# Editing a minibinder against a Pediococcus DUF1659 protein

The target was a DUF1659 domain-containing protein from Pediococcus.

Target sequence: MEKNWLKTAVAVTMSGEGHEDGLKRSFANMPEVVTDDQIKGLGNVLEAVSNDKFDFATVTTTEKIVNN

Starting binder: SKKFSKKRVRKLLKIGKKFFKNDPSNFIKFAHIFRYIVASANGDEKEAERVLKEAEKDGVEFTPELIKKLRKQVAEDAPGAAAEALMLAIQLN

All structures and outcomes here were computed, and none was measured in an experiment.

## Phe4 to Ile

Binder loop residue Phe4 had no assignable contacts, because the starting design could not be placed reliably on the target. Think of this edit as a predicted downgrade to binding. The mutant's placement was also uncertain, leaving the loss unexplained.

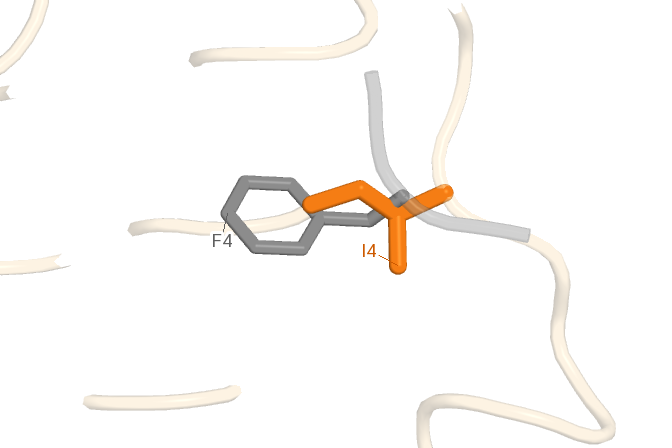
Phe4 to Ile, with the old binder overlaid on the new pose, the old side chain gray and the new orange; target residues, elsewhere blue, are too distant to appear. Here and below, any dashes link polar atoms that lie close in one sampled model; the text counts only contacts that most of the models share.

## Lys69 to Tyr

Lys69, in binder helix 4, likewise had no assignable partner. The prediction was a far better binder, and this mutant became the current lead. Tyr69 hydrogen-bonded to target Asn29, which may have helped settle the binder in one orientation.

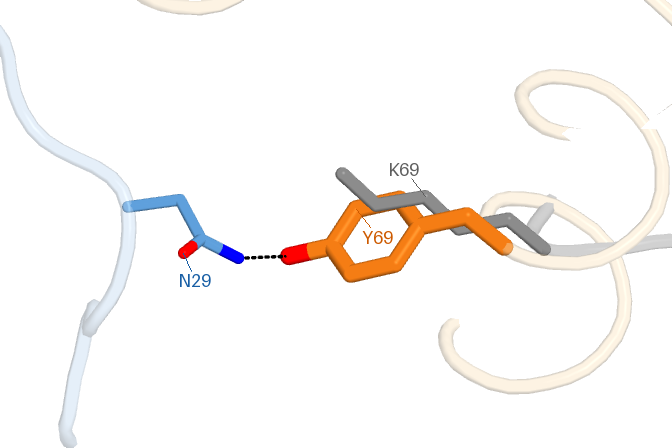
Lys69 to Tyr, with target Asn29.

## Ala83 to Ile and Leu86 to Val

In binder helix 5, Ala83 touched target Phe27, Val45 and Leu46, while Leu86 touched target Gly41 and Val45. Relative to the current lead, the pair was predicted to be highly detrimental to binding. No reliable placement remained. Crowding at 83 or lost reach at 86 could have been responsible.

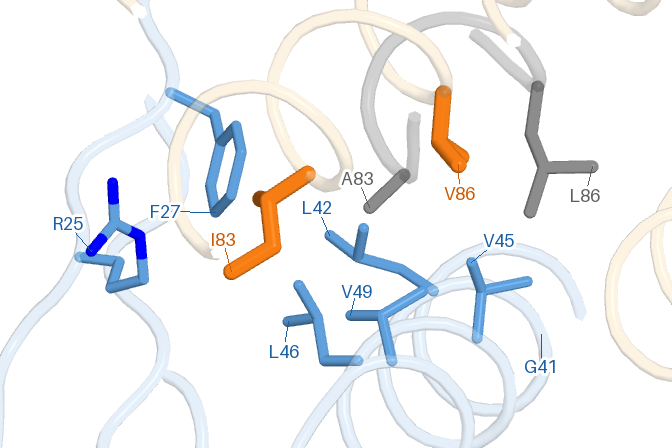
Ala83 to Ile and Leu86 to Val, near target Phe27, Gly41, Val45 and Leu46.

## Leu86 to Tyr

The binder's Leu86 lay against the target helix at Gly41 and Val45. Think of tyrosine here as a large downgrade to modelled binding. It kept both partners, and binder Gln91 gained target Met30, so the contacts did not explain the loss.

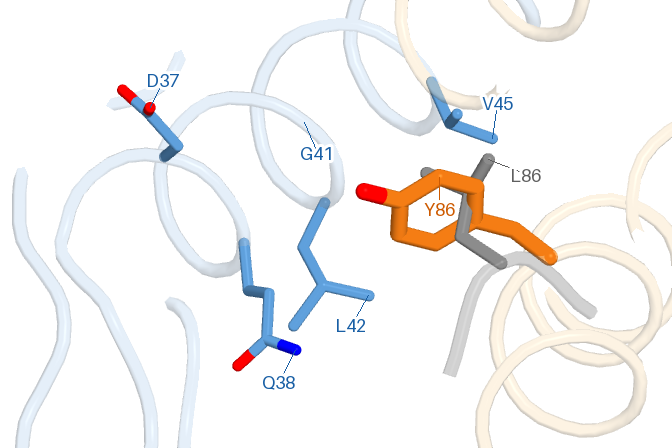
Leu86 to Tyr, beside target Gly41 and Val45.

## Ala83 to Trp

The methyl group of binder Ala83 sat among target Phe27, Val45 and Leu46. This mutant was computed to be a far worse binder. It had no dependable pose, suggesting that the bulky indole could not fit this hydrophobic patch.

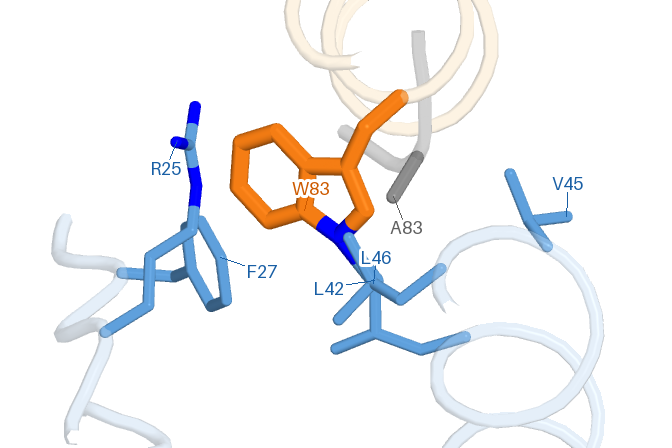
Ala83 to Trp, among target Phe27, Leu42, Val45 and Leu46.

## Gly80 to Lys

Gly80, in binder helix 5, only grazed target Arg25, Phe27 and Leu46. The edit was predicted to benefit binding and was carried forward. Lys80 lay against target Arg25 and Phe27 and hydrogen-bonded to the Ser26 backbone. Binder Ile15 also gained target Val45, and binder Ala83 gained target Leu42. Lysine probably suited this strand by offering a long hydrocarbon stem with a hydrogen-bond donor at its tip.

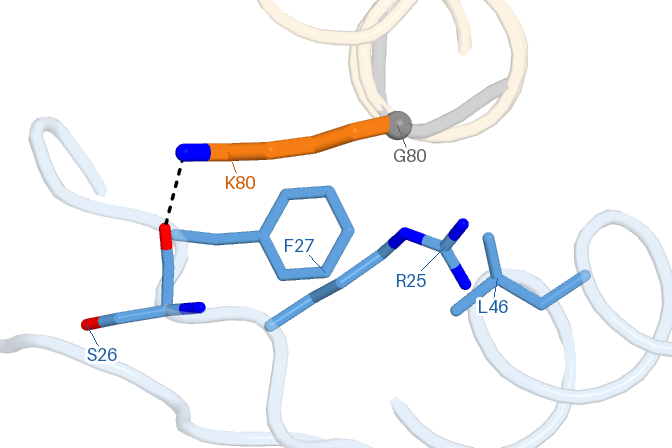
Gly80 to Lys, with target Arg25, Ser26 and Phe27.

## Glu84 to Lys and Ile90 to Phe

Along binder helix 5, Glu84 rested on target Phe27, and Ile90 on target Gln38. Think of the pair as a large predicted downgrade. Lys84 kept its partner, but Phe90 scarcely reached Gln38, and binder Ile15 lost target Val45. Looser packing or the charge reversal may have contributed.

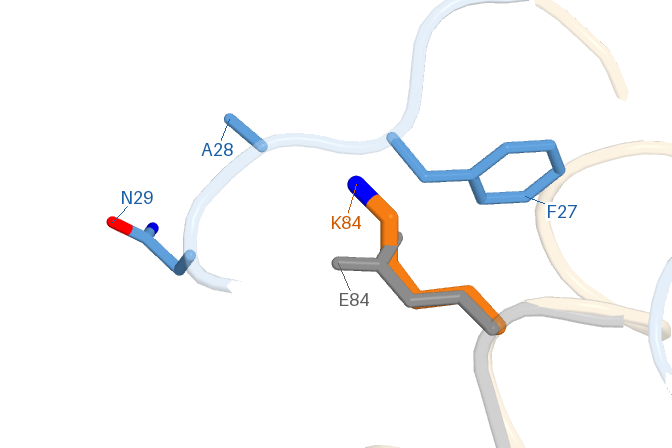
Glu84 to Lys, with target Phe27, Ala28 and Asn29.

## Leu12 to Phe

Leu12, in binder helix 1, contacted target Val45 and Val49. The modelled result was a much poorer binder. Phe12 kept both contacts and binder Arg8 gained target Ser50, but binder Ala83 lost target Leu42 and Val45, and binder Met87 lost target Gln38. The larger ring may have shifted helix 5 out of position.

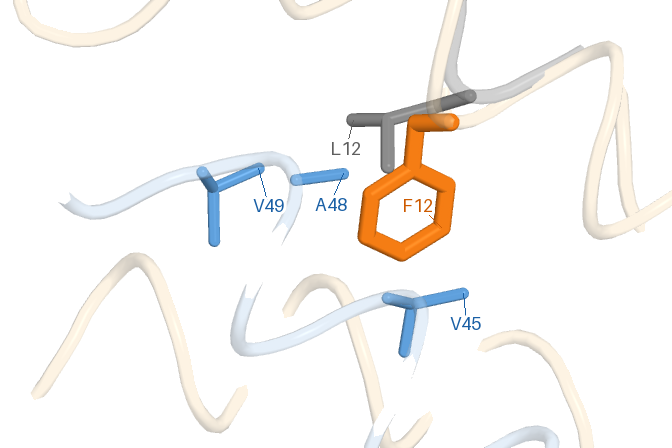
Leu12 to Phe, facing target Val45, Ala48 and Val49.

## Lys80 to Ala and Met87 to Val

Binder Lys80 engaged target Arg25, Ser26 and Phe27, while Met87, on the same binder helix, met target Met30, Pro31 and Gln38. Against the current lead, these edits were expected to harm binding greatly. Ala80 made only glancing contacts, and Val87 retained only Met30. Binder Asp77, Ala83 and Glu84 each lost a contact, although binder Gln91 gained packing against target Asn29. The shorter side chains probably left the interface underfilled.

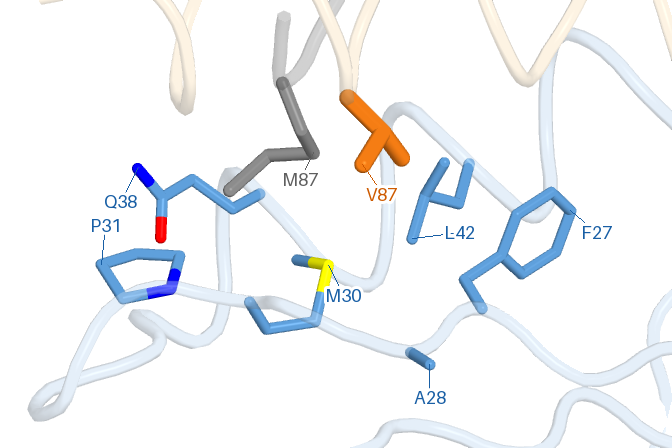
Met87 to Val, near target Met30, Pro31 and Gln38.

## Leu86 to His

Binder Leu86 covered target Gly41 and Val45. Think of histidine here as a severe downgrade to predicted binding. The mutant could not be positioned with confidence. A polar ring plausibly matched this close, nonpolar contact less well than leucine did.

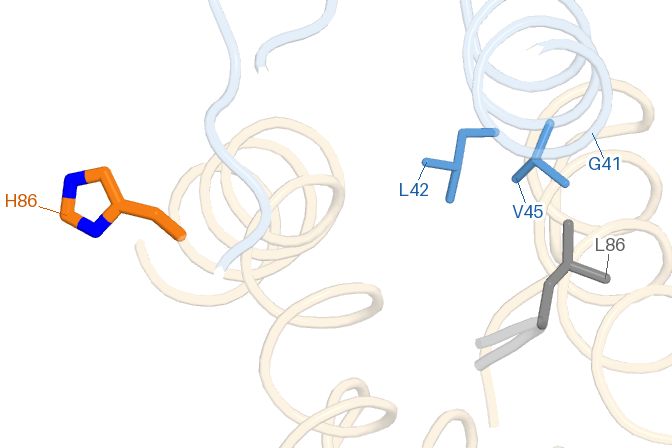
Leu86 to His, overlaid on the earlier pose, with target Gly41, Leu42 and Val45.

## Phe4 to Leu and Lys80 to Glu

Binder Phe4 brushed target Val49, and binder Lys80 lay along target Arg25 through Phe27. The prediction was a far weaker binder. Its placement was unresolved. Glutamate could not have donated lysine's hydrogen bond to the target backbone, though the edit at 4 may also have mattered.

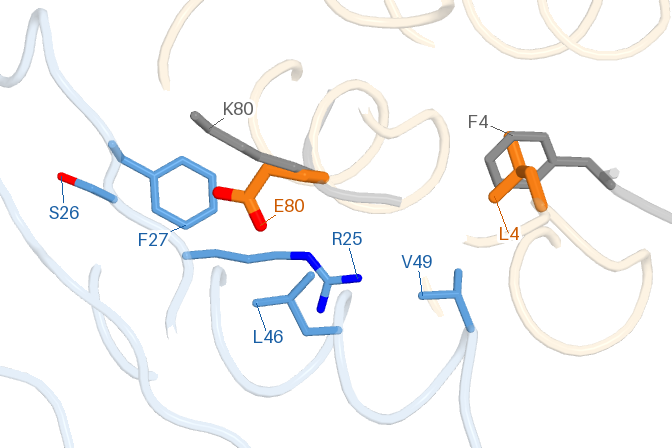
Lys80 to Glu and Phe4 to Leu, overlaid on the earlier pose, with target Arg25, Ser26, Phe27 and Val49.

## Ala83 to Lys

Binder Ala83 now nestled among target Phe27, Leu42, Val45 and Leu46. Relative to the current lead, lysine was predicted to be very damaging to binding. No trustworthy pose emerged, probably because a long, charged side chain fitted poorly in this tight, oily pocket.

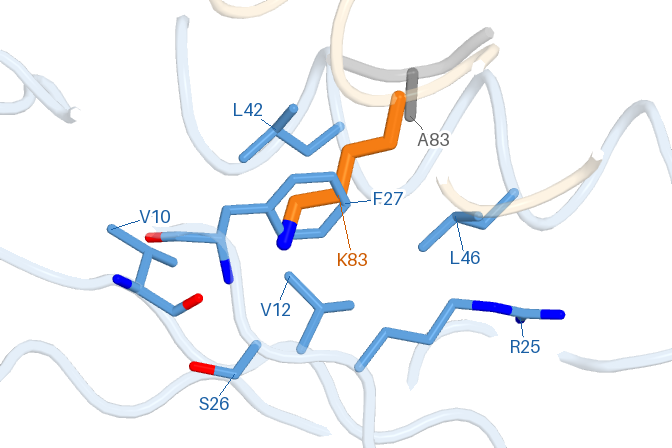
Ala83 to Lys, overlaid on the earlier pose, with target Phe27, Leu42 and Leu46.

## Arg8 to Ser and Ala83 to Val

Arg8, in binder helix 1, touched target Val49, while binder Ala83 occupied the pocket beside target Phe27. Think of the pair as a major downgrade to computed binding. Placement was again uncertain. Even valine may have been too large at 83, but its effect was not separated from that of Ser8.

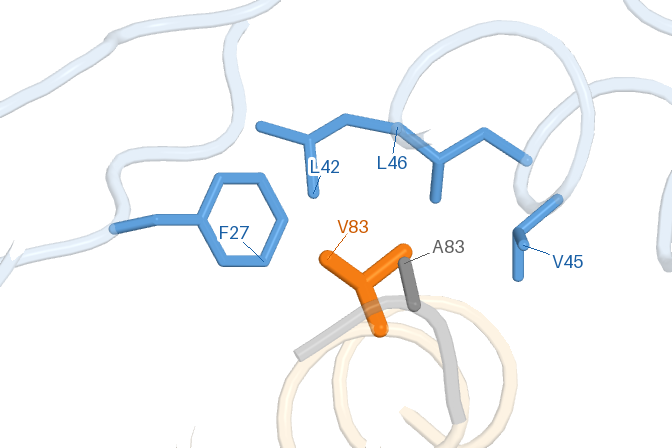
Ala83 to Val, among target Phe27, Leu42, Val45 and Leu46.

## Ile15 to Val

Ile15, in binder helix 1, leaned on target Asn44 and Val45. The change was predicted to be about neutral and was not kept. Val15 held only Asn44, suggesting that this position's contact with Val45 contributed little.

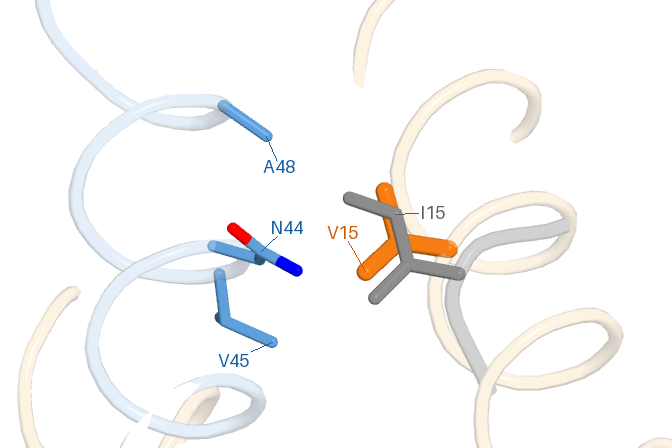
Ile15 to Val, beside target Asn44, Val45 and Ala48.

## Lys2 to Tyr and Leu12 to Val

Binder loop residue Lys2 had no consistent partner, while binder Leu12 touched target Val45 and Val49. Together, the edits were predicted to benefit binding, and both entered the current lead. Tyr2 rested on Val49 and hydrogen-bonded to its backbone, while Val12 kept only Val45. Binder Arg8 gained target Ser50 and a hydrogen bond to target Asn51, whereas binder Lys11 and Ile90 lost their packing against target Ala48 and Gln38, respectively. A fuller grip on the end of the target helix may have outweighed these losses, though neither edit could be credited alone.

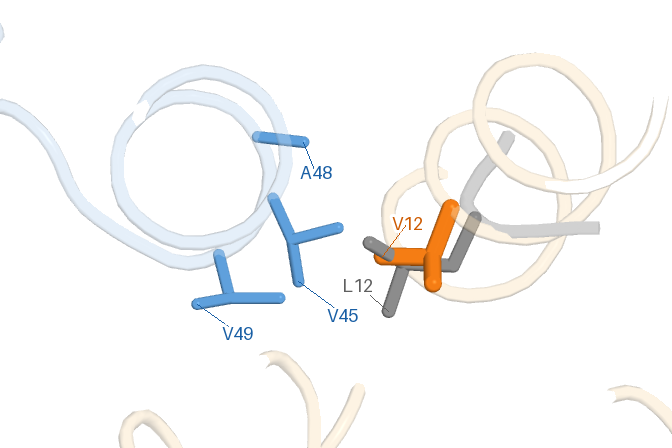
Leu12 to Val, facing target Val45, Ala48 and Val49.

## Met87 to Phe

Binder Met87 spanned target Met30, Pro31 and Gln38. Think of this edit as neutral for predicted binding; methionine stayed. Phe87 kept those partners and added target Val34 and Leu42, so the site apparently accommodated a ring without rewarding the extra contact.

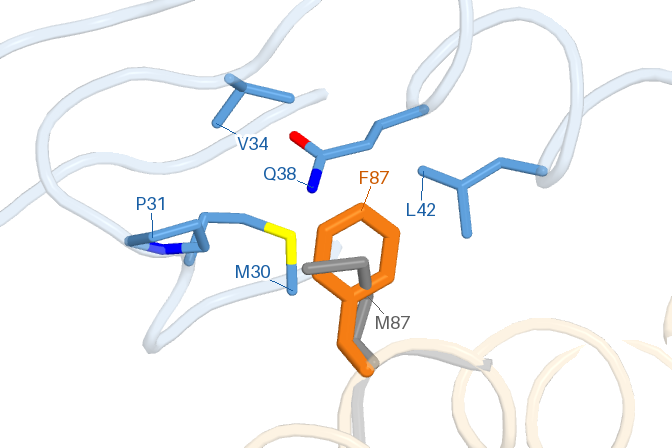
Met87 to Phe, with target Met30, Pro31, Val34, Gln38 and Leu42.

## Ile90 to Tyr and Gln91 to Ile

Late in binder helix 5, Ile90 skimmed target Gln38, and Gln91 hydrogen-bonded to the backbone of target Asn29. Modelled binding was about the same, and neither edit was retained. Tyr90 remained peripheral, while Ile91 traded the hydrogen bond for packing against Asn29, perhaps an even exchange.

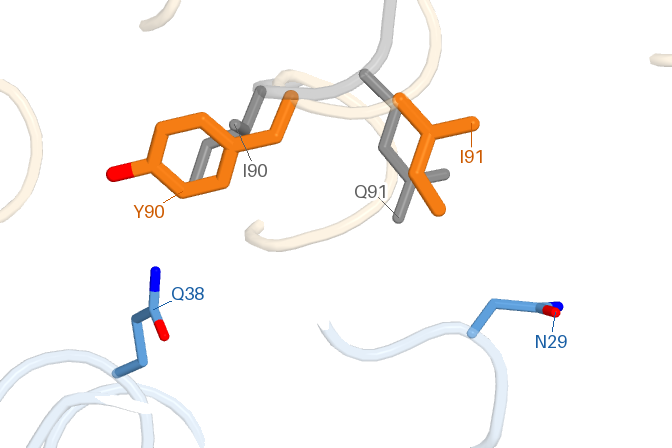
Gln91 to Ile and Ile90 to Tyr, with target Asn29 and Gln38.

## Asp77 to Glu and Leu86 to Phe

Binder loop residue Asp77 formed a salt bridge with target Arg25, and binder Leu86 met target Gly41 and Val45. Compared with the current lead, the pair was expected to be detrimental to binding. Glu77 preserved the bridge, while Phe86 exchanged Val45 for target Gln38 and Leu42. Among other shifts, binder Phe19 moved from target Gly41 to Asp37, and binder Ala83 lost target Leu42. The ring may have disturbed nearby packing, although it was not tried alone.

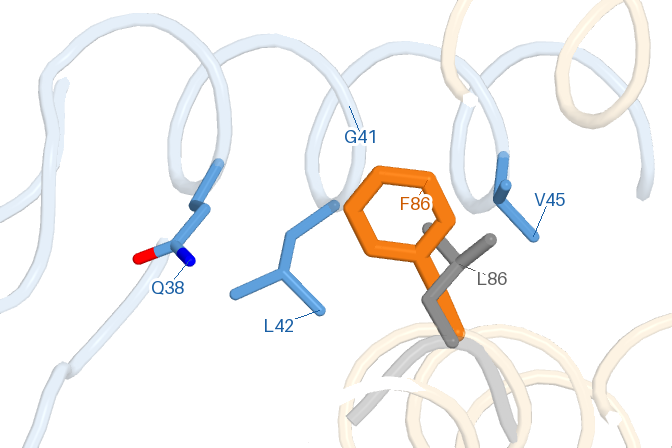
Leu86 to Phe, beside target Gln38, Gly41, Leu42 and Val45.

## Arg8 to Phe and Gln91 to Arg

Binder Arg8 contacted target Val49, Ser50 and Asn51, while binder Gln91 bonded to the target's Asn29 backbone. Think of these edits as neutral for computed binding; neither was adopted. Phe8 kept only Val49, Arg91 hardly reached Asn29, and binder Lys11 regained target Ala48. The lost hydrogen bonds were apparently dispensable or compensated for.

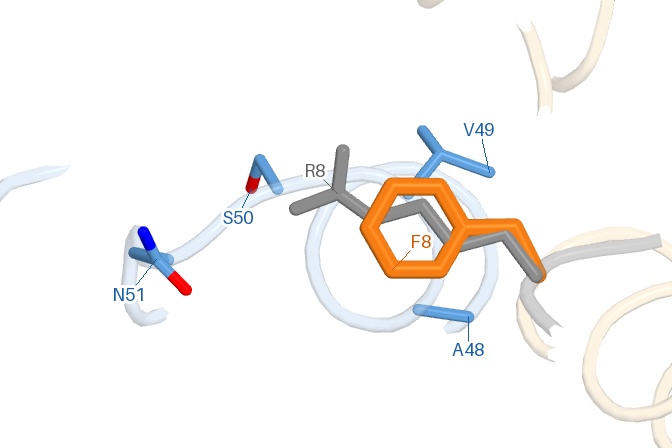
Arg8 to Phe, near target Val49, Ser50 and Asn51.

## The final design and what the target wants

The best design overall combined Lys2 to Tyr, Leu12 to Val, Lys69 to Tyr and Gly80 to Lys, and was predicted to bind far better than the start.

Final binder: SYKFSKKRVRKVLKIGKKFFKNDPSNFIKFAHIFRYIVASANGDEKEAERVLKEAEKDGVEFTPELIKYLRKQVAEDAPKAAAEALMLAIQLN

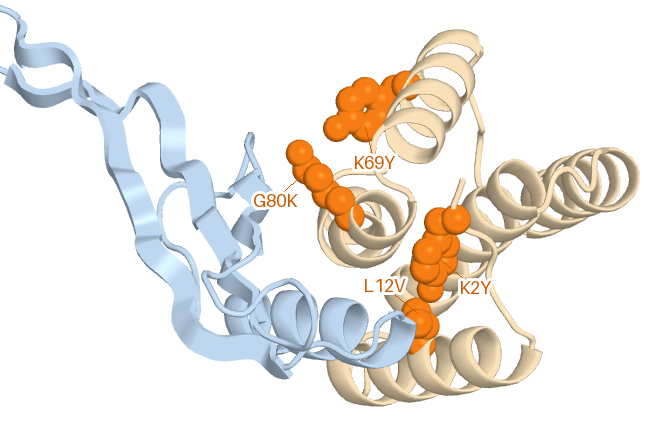
The final complex, with the target pale blue, the binder pale orange and side chains that differ from the start as orange spheres.

The predictions favored a closely fitted binder helix 5: small Ala83 in the pocket formed by target Phe27, Leu42, Val45 and Leu46, aliphatic Leu86 over target Gly41, and a sizeable hydrophobe, Met or Phe, at 87. At the target strand they favored Lys80, a long hydrogen-bond donor, alongside an acidic binder residue 77 paired with target Arg25. They also favored binder Tyr2 and Val12 together against target Val49 and Val45, and binder Tyr69, although its hydrogen bond was not among the final contacts.

Binder positions 8, 15, 90 and 91 tolerated some substitutions. The predictions argued against enlarging Ala83, placing rings at 12 or 86 and, on the weaker evidence of paired edits, replacing Lys80 with a short or acidic side chain.